Q: The target is a DUF3846 domain-containing protein from Streptomyces, or possibly one domain of it: MPAAAFALILHPDASFRVIEWPRTGNTLSILYREIDCTSITVVDLSPEVSMWLDDEGILKNSPVNFPALQLYALTAPVHQTYHGTTVFTGGPDARGDTKGLTLDNCQALLKLVGIDVPTIPDPRTN

The starting binder is a nanobody: QVQLVESGGGLVQPGRSLRLSCAASGYTLSDSMIAWYRQAPGKQRELVASIFLNDGTYYADSVKGRFTISRDNGKNTVYLQMNSLKPEDTAVYYCNVVGTNYWGQGTQVTVSS

This is the structural model for those sequences.
Amino acid sequence: MPAAAFALILHPDASFRVIEWPRTGNTLSILYREIDCTSITVVDLSPEVSMWLDDEGILKNSPVNFPALQLYALTAPVHQTYHGTTVFTGGPDARGDTKGLTLDNCQALLKLVGIDVPTIPDPRTN
Amino acid sequence: QVQLVESGGGLVQPGRSLRLSCAASGYTLSDSMIAWYRQAPGKQRELVASIFLNDGTYYADSVKGRFTISRDNGKNTVYLQMNSLKPEDTAVYYCNVVGTNYWGQGTQVTVSS
């Protein structure tokens, strides 16, 4: 079975990165680093996929993340915009810890917003 | 315990149709994003179609217009209707709850004259 050990970072300019997502430890510090913010919020696309972003992105005039907005629009009617860098993870596990995604999950999310990469580089090999 | 079971595969001639089913137990599919993948021998697994919470759908270019994904929440089942089948559709088809490692064992589809 593919490992659910990753997170997908999606930027407003449609660039992306796939990073390691540890099973345990302080994943919140990863989110603060990657999103570059002091107040974080989460938006659930489903019970199994969470989108993390700057809670103050609108106040800071951070750019709209249209790829992230496009992913949200596939799940529900859009009623607000989402700004800045976004990080996609799995949902909570039984202990309340945030699960990672597989590389297949990351590729699927990218394809849904029109980013067609034939192979997602495994970040552990670079 | 979560279990996904794919069914409906088989051997068919080109141009024919099949309907695949992905039935879940121990898990409610109605609130999830569900995807069908396929994997042919010697190839990487590829995304074929997805269905989302509010009826949004996605199709790979290679199947668009021929395949239709649907959901029957009363049966806790997601379907893939595959029309106008081609030999290049030959693969093992898997369903997955997007964001999880929940996969079925797969169902073989073989399109051959």
């Amino acid at each position: 079975m593919p490992a659910a050990a990753f997170a997908l970072i999606l930027h407003p300019d449609a660039s992306f990165r796939v990073i390691e997502w540890p099973r345990t430890g302080n994943t919140l510090s990863i989110l603060y680093r990657e999103i570059d913010c002091t107040s974080i919020t989460v938006v659930d696309l489903s019970p199994e996929v969470s989108m993390w972003l700057d809670d103050e992105g609108i106040l800071k005039n951070s750019p709209v993340n249209f790829p992230a907005l496009q992913l949200y629009a596939l799940t529900a009617p859009v009623h607000q915009t989402y700004h800045g860098t976004t990080v996609f993870t799995g949902g909570p596990d039984a202990r309340g810890d945030t699960k990672g995604l597989t590389l297949d999950n990351c590729q699927a999310l990218l394809k849904l917003v029109g980013i067609d990469v034939p192979t997602i580089p495994d970040p552990r090999t670079n | 315990q979560v279990q996904l079971v794919e069914s409906g595969g088989g051997l068919v001639q080109p141009g024919r149709s099949l309907r695949l089913s992905c039935a879940a137990s121990g898990y409610t599919l109605s609130d999830s994003m569900i995807a069908w993948y396929r994997q042919a021998p010697g190839k990487q697994r590829e995304l074929v179609a997805s269905i989302f919470l509010n009826d949004g759908t996605y199709y790979a270019d290679s199947v668009k217009g021929r395949f239709t994904i649907s959901r029957d929440n009363g049966k806790n089942t997601v379907y893939l209707q595959m029309n106008s089948l081609k030999p290049e559709d030959t693969a093992v088809y898997y369903c997955n709850v997007v964001g999880t490692n929940y996969w079925g064992q797969g169902t073989q589809v073989t399109v051959s004259s």

Where do they meet?

A: Numbering each chain sequentially, the nanobody's CDR1 and CDR3 loops meet the target around Glu48. CDR2 lies against the target's helical residues Leu74, Thr75, Lys111 and Leu112, and framework Arg45 forms a salt bridge with target Asp104. All structures and binding effects here are computed, not measured.

Q: The binder's Phe52, in CDR2, packs against target Leu74 and Leu112. What does Phe52Ile do?

A: Computed binding goes up, making this the baseline. Ile52 keeps both leucines and adds target Thr75, while binder Thr100 gains a backbone hydrogen bond to target Asn105. A compact, branched side chain probably settles well on this nonpolar patch.

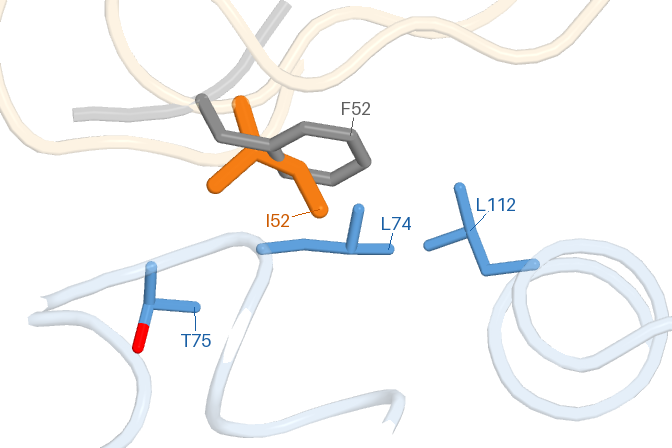
Phe52Ile is shown beside target Leu74, Thr75 and Leu112, with the old side chain gray, the new one orange and target residues blue. Only one of the repeated predictions is pictured each time, with dashes for its possible hydrogen bonds; the text counts only contacts that most of the models share.

Q: What about Ile52Met+Gly99Tyr? Ile52 sits on that patch, and Gly99 in CDR3 grazes target Glu48, Val49, Leu101 and Asn105.

A: It is far inferior by the score, with no reliable binding pose. A tyrosine may not fit where glycine sat, though the methionine could also contribute.

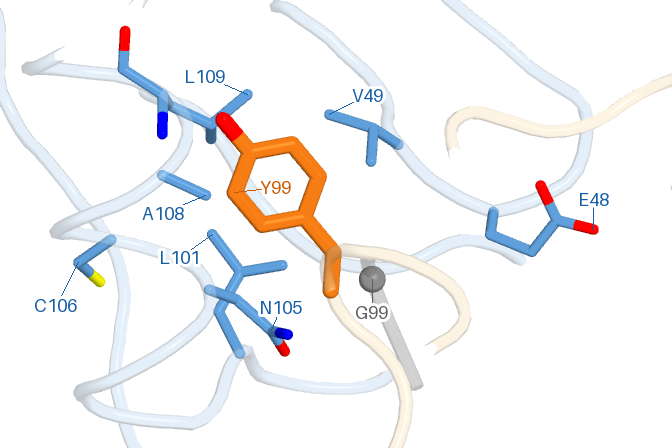
Gly99Tyr is laid onto the baseline pose near target Val49, Leu101 and Asn105.

Q: And Asp31Ser+Ile52Phe+Leu53Ile+Asn101Asp? The old residues touch, in order, target Pro47, the leucine patch, Thr75 (faintly) and Thr102.

A: Computed binding goes down sharply. The complex is too uncertain to show which edit is responsible.

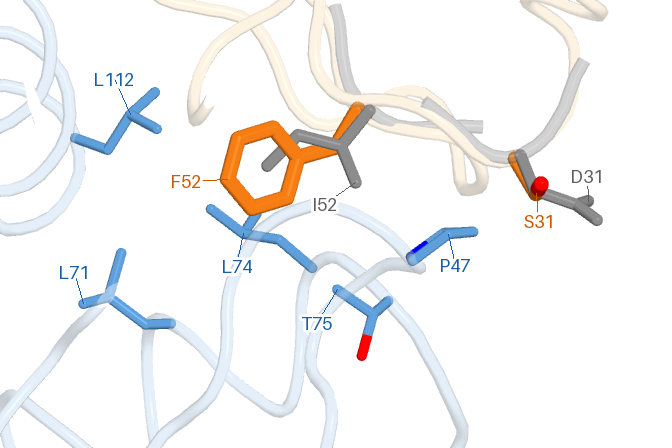
Ile52Phe and Asp31Ser appear with target Pro47, Leu74 and Leu112.

Q: How does Ile52His+Asn96Thr+Val98His+Thr100Asn fare? Besides Ile52's patch, this involves CDR3: Asn96 brushes target Asn105, Val98 contacts Asn105 and Ala108, and Thr100 meets Glu48 and Asn105.

A: By the score it is much inferior, and no dependable pose emerges. Two polar histidines replacing nonpolar contact residues may be costly, but neither is tested alone.

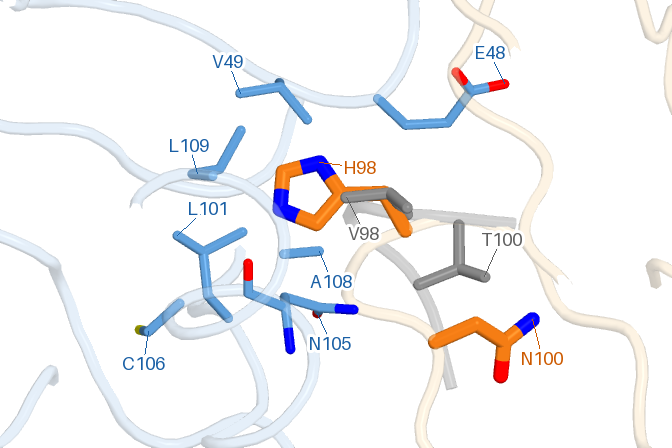
Val98His and Thr100Asn are overlaid on the baseline pose near target Glu48, Asn105 and Ala108.

Q: What does Gly99Arg do alone, where glycine lightly touches target Glu48 and its neighbors?

A: Computed binding goes far down, leaving no credible pose despite the acidic residue nearby. As tyrosine also suggested, this spot probably lacks room for a large side chain, or the loop needs glycine's flexibility.

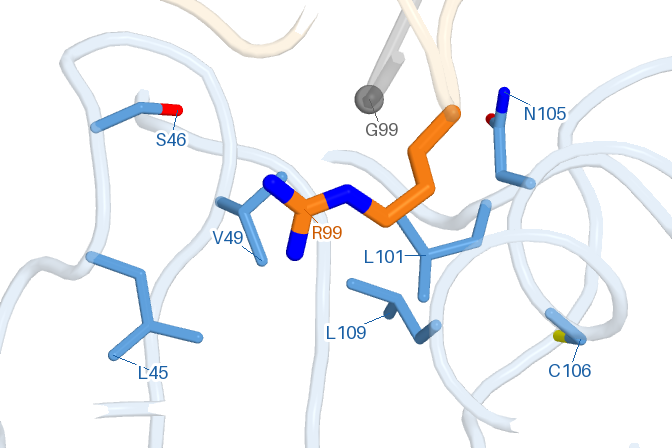
Gly99Arg is placed on the baseline pose among target Val49, Leu101 and Asn105.

Q: Next door, the binder's Val98 rests on target Asn105 and Ala108. What about Val98Ile?

A: That design is superior by the score and becomes the baseline. Ile98 retains only Ala108 as a firm contact, so the contacts don't explain the gain. The extra methylene may simply fill space better.

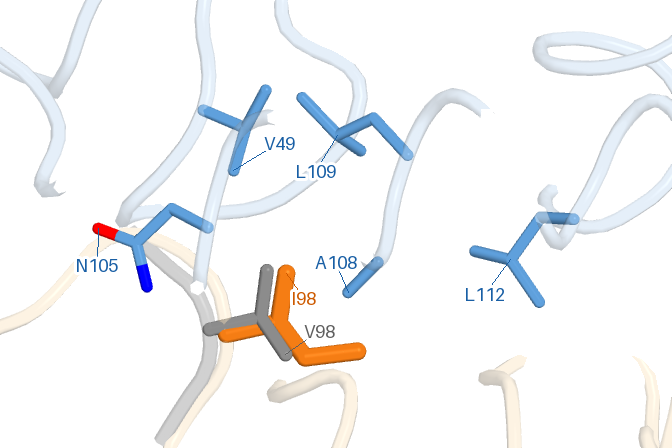
Val98Ile is drawn with target Asn105, Ala108 and Leu109.

Q: Take Tyr58Ser+Asn96Ser+Val97Ile+Ile98Ser. Tyr58 in CDR2 covers target Lys111 and Leu112, while the other three meet Asn105 (lightly), Glu48 and Ala108, respectively.

A: Computed binding goes down steeply, with no trustworthy pose. Serines at 58 and 98 remove considerable packing surface, a plausible cause among the four edits.

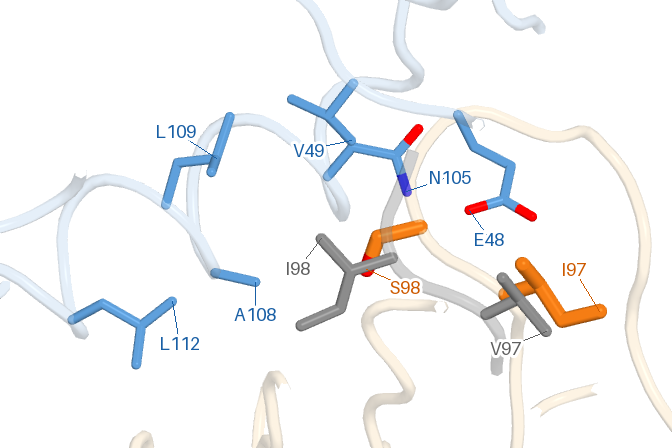
Ile98Ser and Val97Ile are shown near target Glu48, Val49 and Ala108.

Q: What happens with Ile52Phe+Tyr58Phe? Both old residues touch target Leu112, with Ile52 also on Leu74 and Thr75, and Tyr58 on Lys111.

A: Computed binding goes up, and both edits enter the baseline. Phe52 holds the two leucines, and Phe58 keeps tyrosine's partners. Binder Leu47 shifts from target Ala108 to Leu112, while binder Tyr37 loses its hydrogen bond to target Asp104. Dropping the hydroxyl may suit this greasy cluster. Ile was favored at 52 earlier, so context may matter, but neither edit is isolated here.

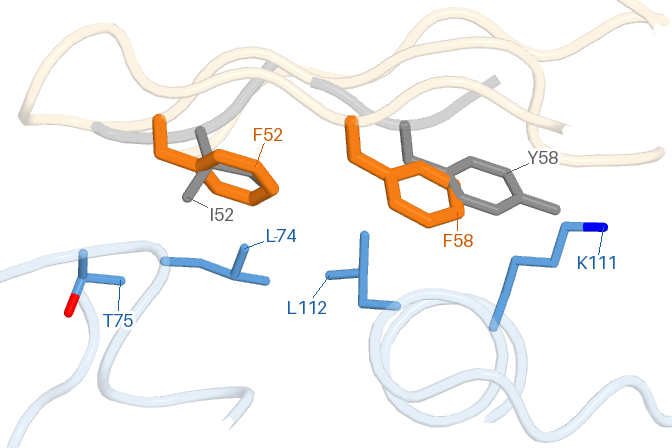
Ile52Phe and Tyr58Phe face target Leu74, Lys111 and Leu112.

Q: And Asp31Asn+Phe52Leu+Leu53Tyr+Ile98Val? The first three sit on target Pro47, the two leucines and Ser46, while Ile98 now only skims Leu109 and its surroundings.

A: The design is far inferior by the score and has no convincing pose. It undoes the helpful Val98Ile edit, but the cause of so large a drop is unresolved.

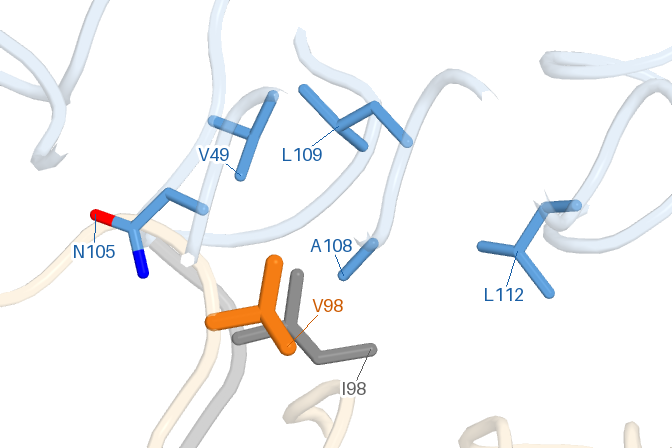
Ile98Val appears beside target Val49, Leu109 and Leu112.

Q: What of Ser50Asp+Phe52Val+Asn54Gln+Phe58Asn, all in CDR2? Ser50 grazes target Leu112, both phenylalanines pack against it, and Asn54 hydrogen-bonds to target Leu74's backbone.

A: Computed binding goes down. Val52 keeps both leucines, and Gln54 bonds to target Ala73's backbone instead. Asn58 loses Leu112, and Asp50 moves against it. Offering a leucine a charge in place of a ring is probably unfavorable.

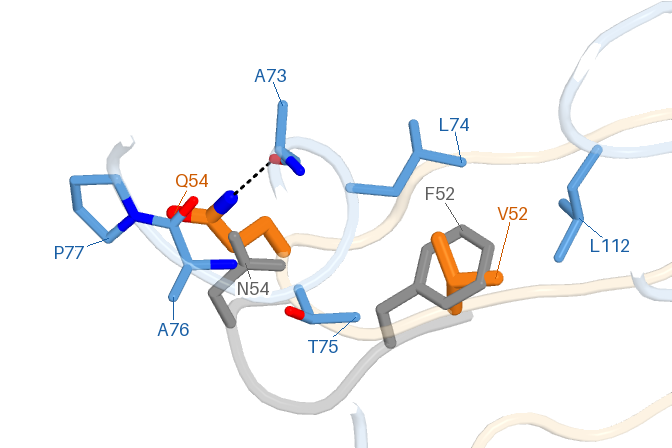
Asn54Gln and Phe52Val are shown with target Ala73, Leu74, Thr75 and Leu112.

Q: In CDR1, Ser32 hydrogen-bonds to target Glu48. How does Ser32Phe compare?

A: It is markedly inferior by the score. The ring lies on target Pro47 and Glu48, but the hydrogen bond disappears, as does binder Val97's contact with Glu48. In this setting, the new packing apparently cannot repay those losses.

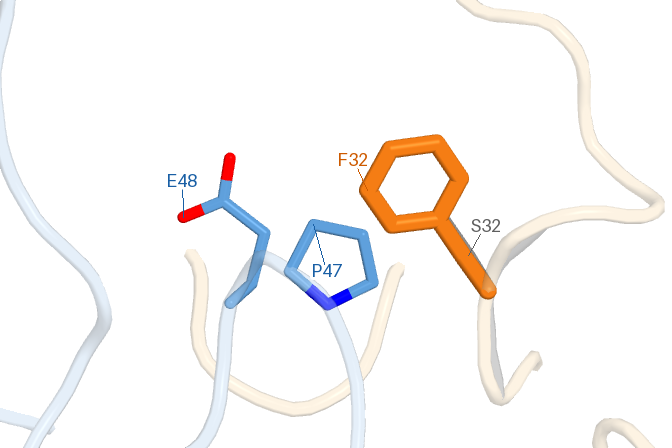
Ser32Phe is drawn next to target Pro47 and Glu48.

Q: What about Ser32Phe+Met33Phe+Leu53Ile+Asn101Asp? Ser32 bonds to target Glu48, Met33 touches Ser46, Val49 and Thr75, Leu53 touches Ser46, and Asn101 bonds to Pro2's backbone.

A: Computed binding goes up, and all four edits join the baseline. Phe32 again covers target Pro47 and Glu48, while Phe33 spans Leu45, Ser46, Leu74 and Thr75. Ile53 adds target Thr75 and a backbone-to-backbone hydrogen bond with Leu74. Binder Asn54 gains a bond to target Ala73, and Asp101 rests on target Ala4.

Q: How does that square with Ser32Phe alone?

A: Its effect is evidently offset or changed by the other edits. Phe33 may help seat CDR2 by bridging the target's strand and helix, but no design isolates it.

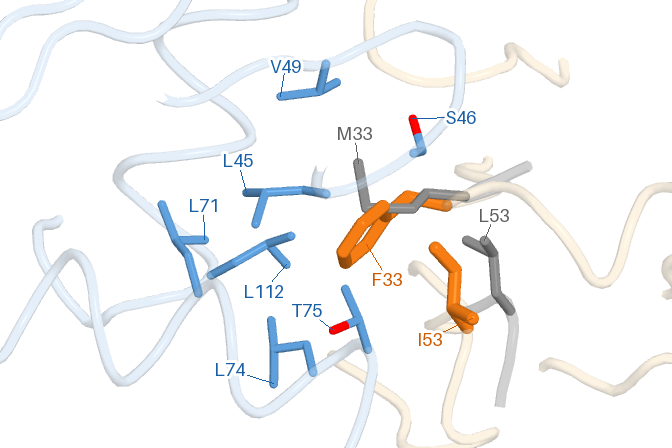
Met33Phe and Leu53Ile appear with target Leu45, Ser46, Leu74 and Thr75.

Q: Phe52 still lies on target Leu74 and Leu112. What does Phe52Arg do?

A: Computed binding goes down heavily. Arg52 keeps only Leu74, and binder Ile53 loses target Ser46. A charged group probably sits poorly between leucines.

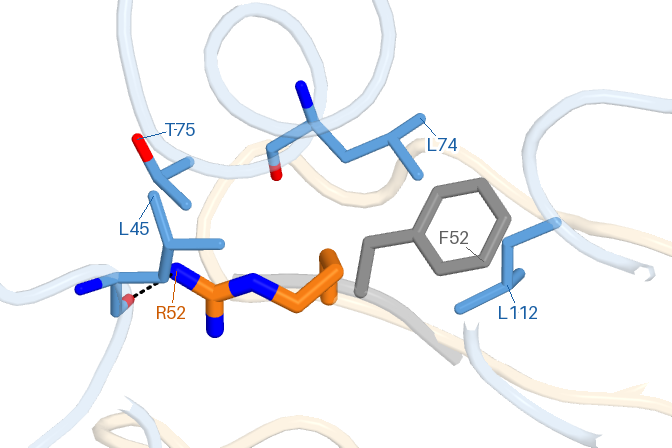
Phe52Arg is shown among target Leu74, Thr75 and Leu112.

Q: Consider Phe32Asn+Ile53Val+Phe58Tyr+Ile98Tyr. Phe32 covers target Pro47 and Glu48, Ile53 meets Ser46, Leu74 and Thr75, Phe58 meets Lys111 and Leu112, and Ile98 makes only glancing contacts.

A: By the score, this is greatly inferior. Asn32 loses target Glu48, Val53 loses Ser46, and Tyr58 keeps the same partners. Tyr98 gains target Ala108 and Leu109, but binder Thr100 loses its backbone bond to target Asn105. The bulkier ring may displace CDR3, though the edits can't be separated.

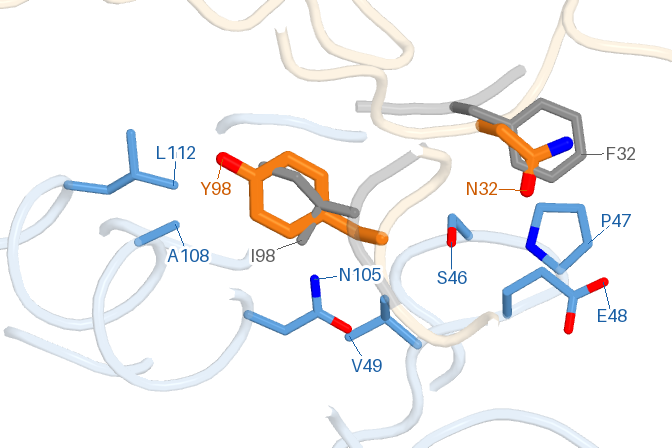
Ile98Tyr and Phe32Asn are drawn with target Pro47, Glu48, Asn105 and Ala108.

Q: And Phe32Val+Phe33Val? Between them, these rings cover target Leu45 through Glu48, plus Leu74 and Thr75.

A: Computed binding goes a long way down. Val32 keeps only target Pro47, and Val33 scarcely reaches Thr75. Binder residues 53 and 54 also lose their backbone bonds to target Leu74, suggesting that bulk in CDR1 helps hold CDR2 in place.

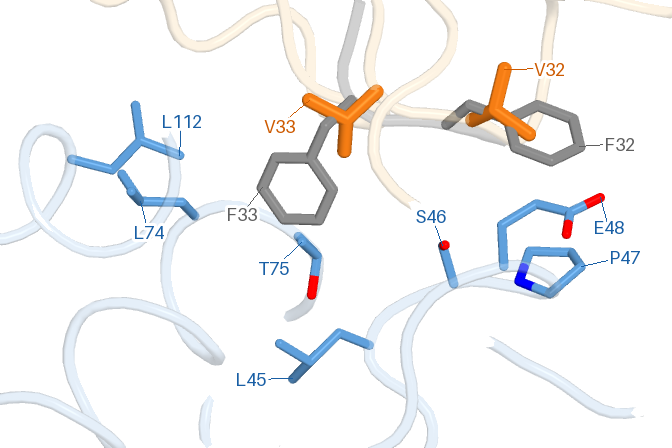
Phe33Val and Phe32Val are shown near target Ser46, Pro47, Leu74 and Thr75.

Q: Ile34, also in CDR1, has no lasting contact with the target. What about Ile34Val?

A: Computed binding is essentially unchanged, and the baseline keeps Ile34. Valine makes no steady contact either, which probably explains the indifference.

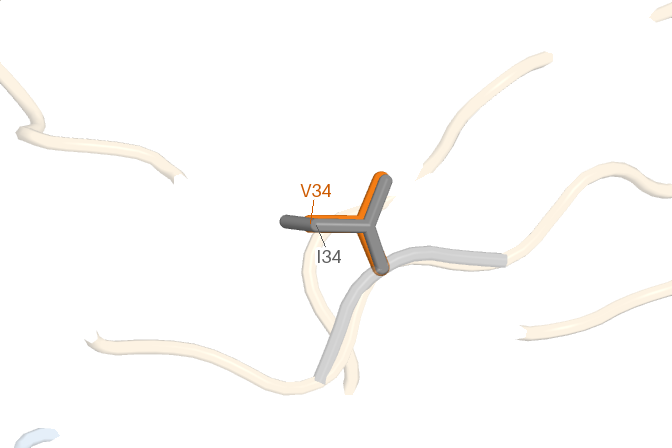
Ile34Val is shown with no target residue close enough to draw.

Q: The binder's Asn54 hydrogen-bonds to the backbones of target Ala73 and Leu74 and touches Thr75. How does Asn54Phe fare?

A: It comes out far inferior by the score. Phe54 packs against target Thr75 and Ala76, but both bonds vanish, along with binder Ile53's bond to Leu74. This exposed backbone probably suits a small polar partner, and a ring may push the loop away.

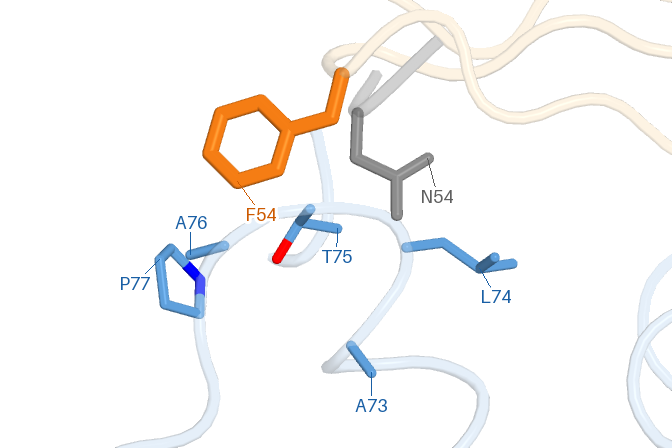
Asn54Phe appears beside target Ala73, Leu74, Thr75 and Ala76.

Q: What about Phe52Leu+Asn54Met+Phe58Leu+Gly99Arg? The rings share target Leu112, Asn54 bonds to Ala73 and Leu74, and Gly99 skims the area around Glu48.

A: Computed binding goes down drastically, with no reliable pose. Gly99Arg did this alone on an earlier baseline, so little can be inferred about the other edits.

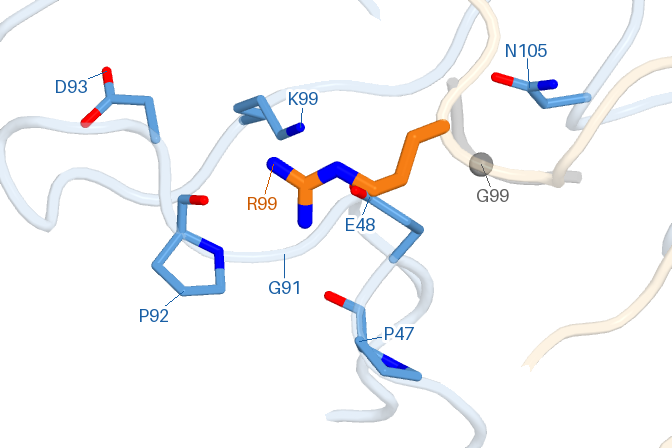
Gly99Arg is superimposed on the baseline pose near target Pro47, Glu48 and Asn105.

Q: Which design is best overall?

A: The one carrying Ser32Phe+Met33Phe+Leu53Ile+Tyr58Phe+Val98Ile+Asn101Asp, with position 52 back at phenylalanine. It is far superior to the start by the score, and its interface is confidently predicted.

Its sequence is: QVQLVESGGGLVQPGRSLRLSCAASGYTLSDFFIAWYRQAPGKQRELVASIFINDGTFYADSVKGRFTISRDNGKNTVYLQMNSLKPEDTAVYYCNVIGTDYWGQGTQVTVSS

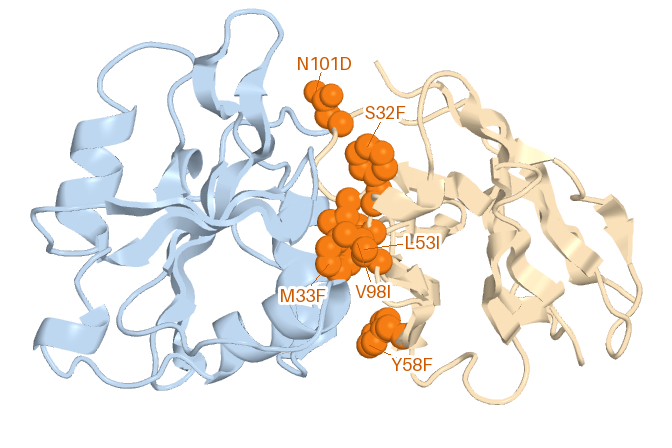
The whole final complex is shown with the target pale blue, the binder pale orange and side chains that differ from the start as orange spheres.

Q: What does this target want from a binder?

A: The predictions favor nonpolar cover over target Leu74, Thr75 and Leu112, supplied by the binder's Phe33, Phe52, Ile53 and Phe58. Phe32 covers target Pro47 and Glu48, but is favored only together with its companion edits. Polar anchors complete the site: binder Asn54 and the backbone of Ile53 bond to the target backbone at Ala73 and Leu74, while framework Tyr37 and Arg45 hold target Asp104. In CDR3, the predictions favor isoleucine at 98 and glycine at 99.

They disfavor a charge at binder position 52, a ring at 54, a large side chain at 99, and shrinking the rings at 32 and 33 together.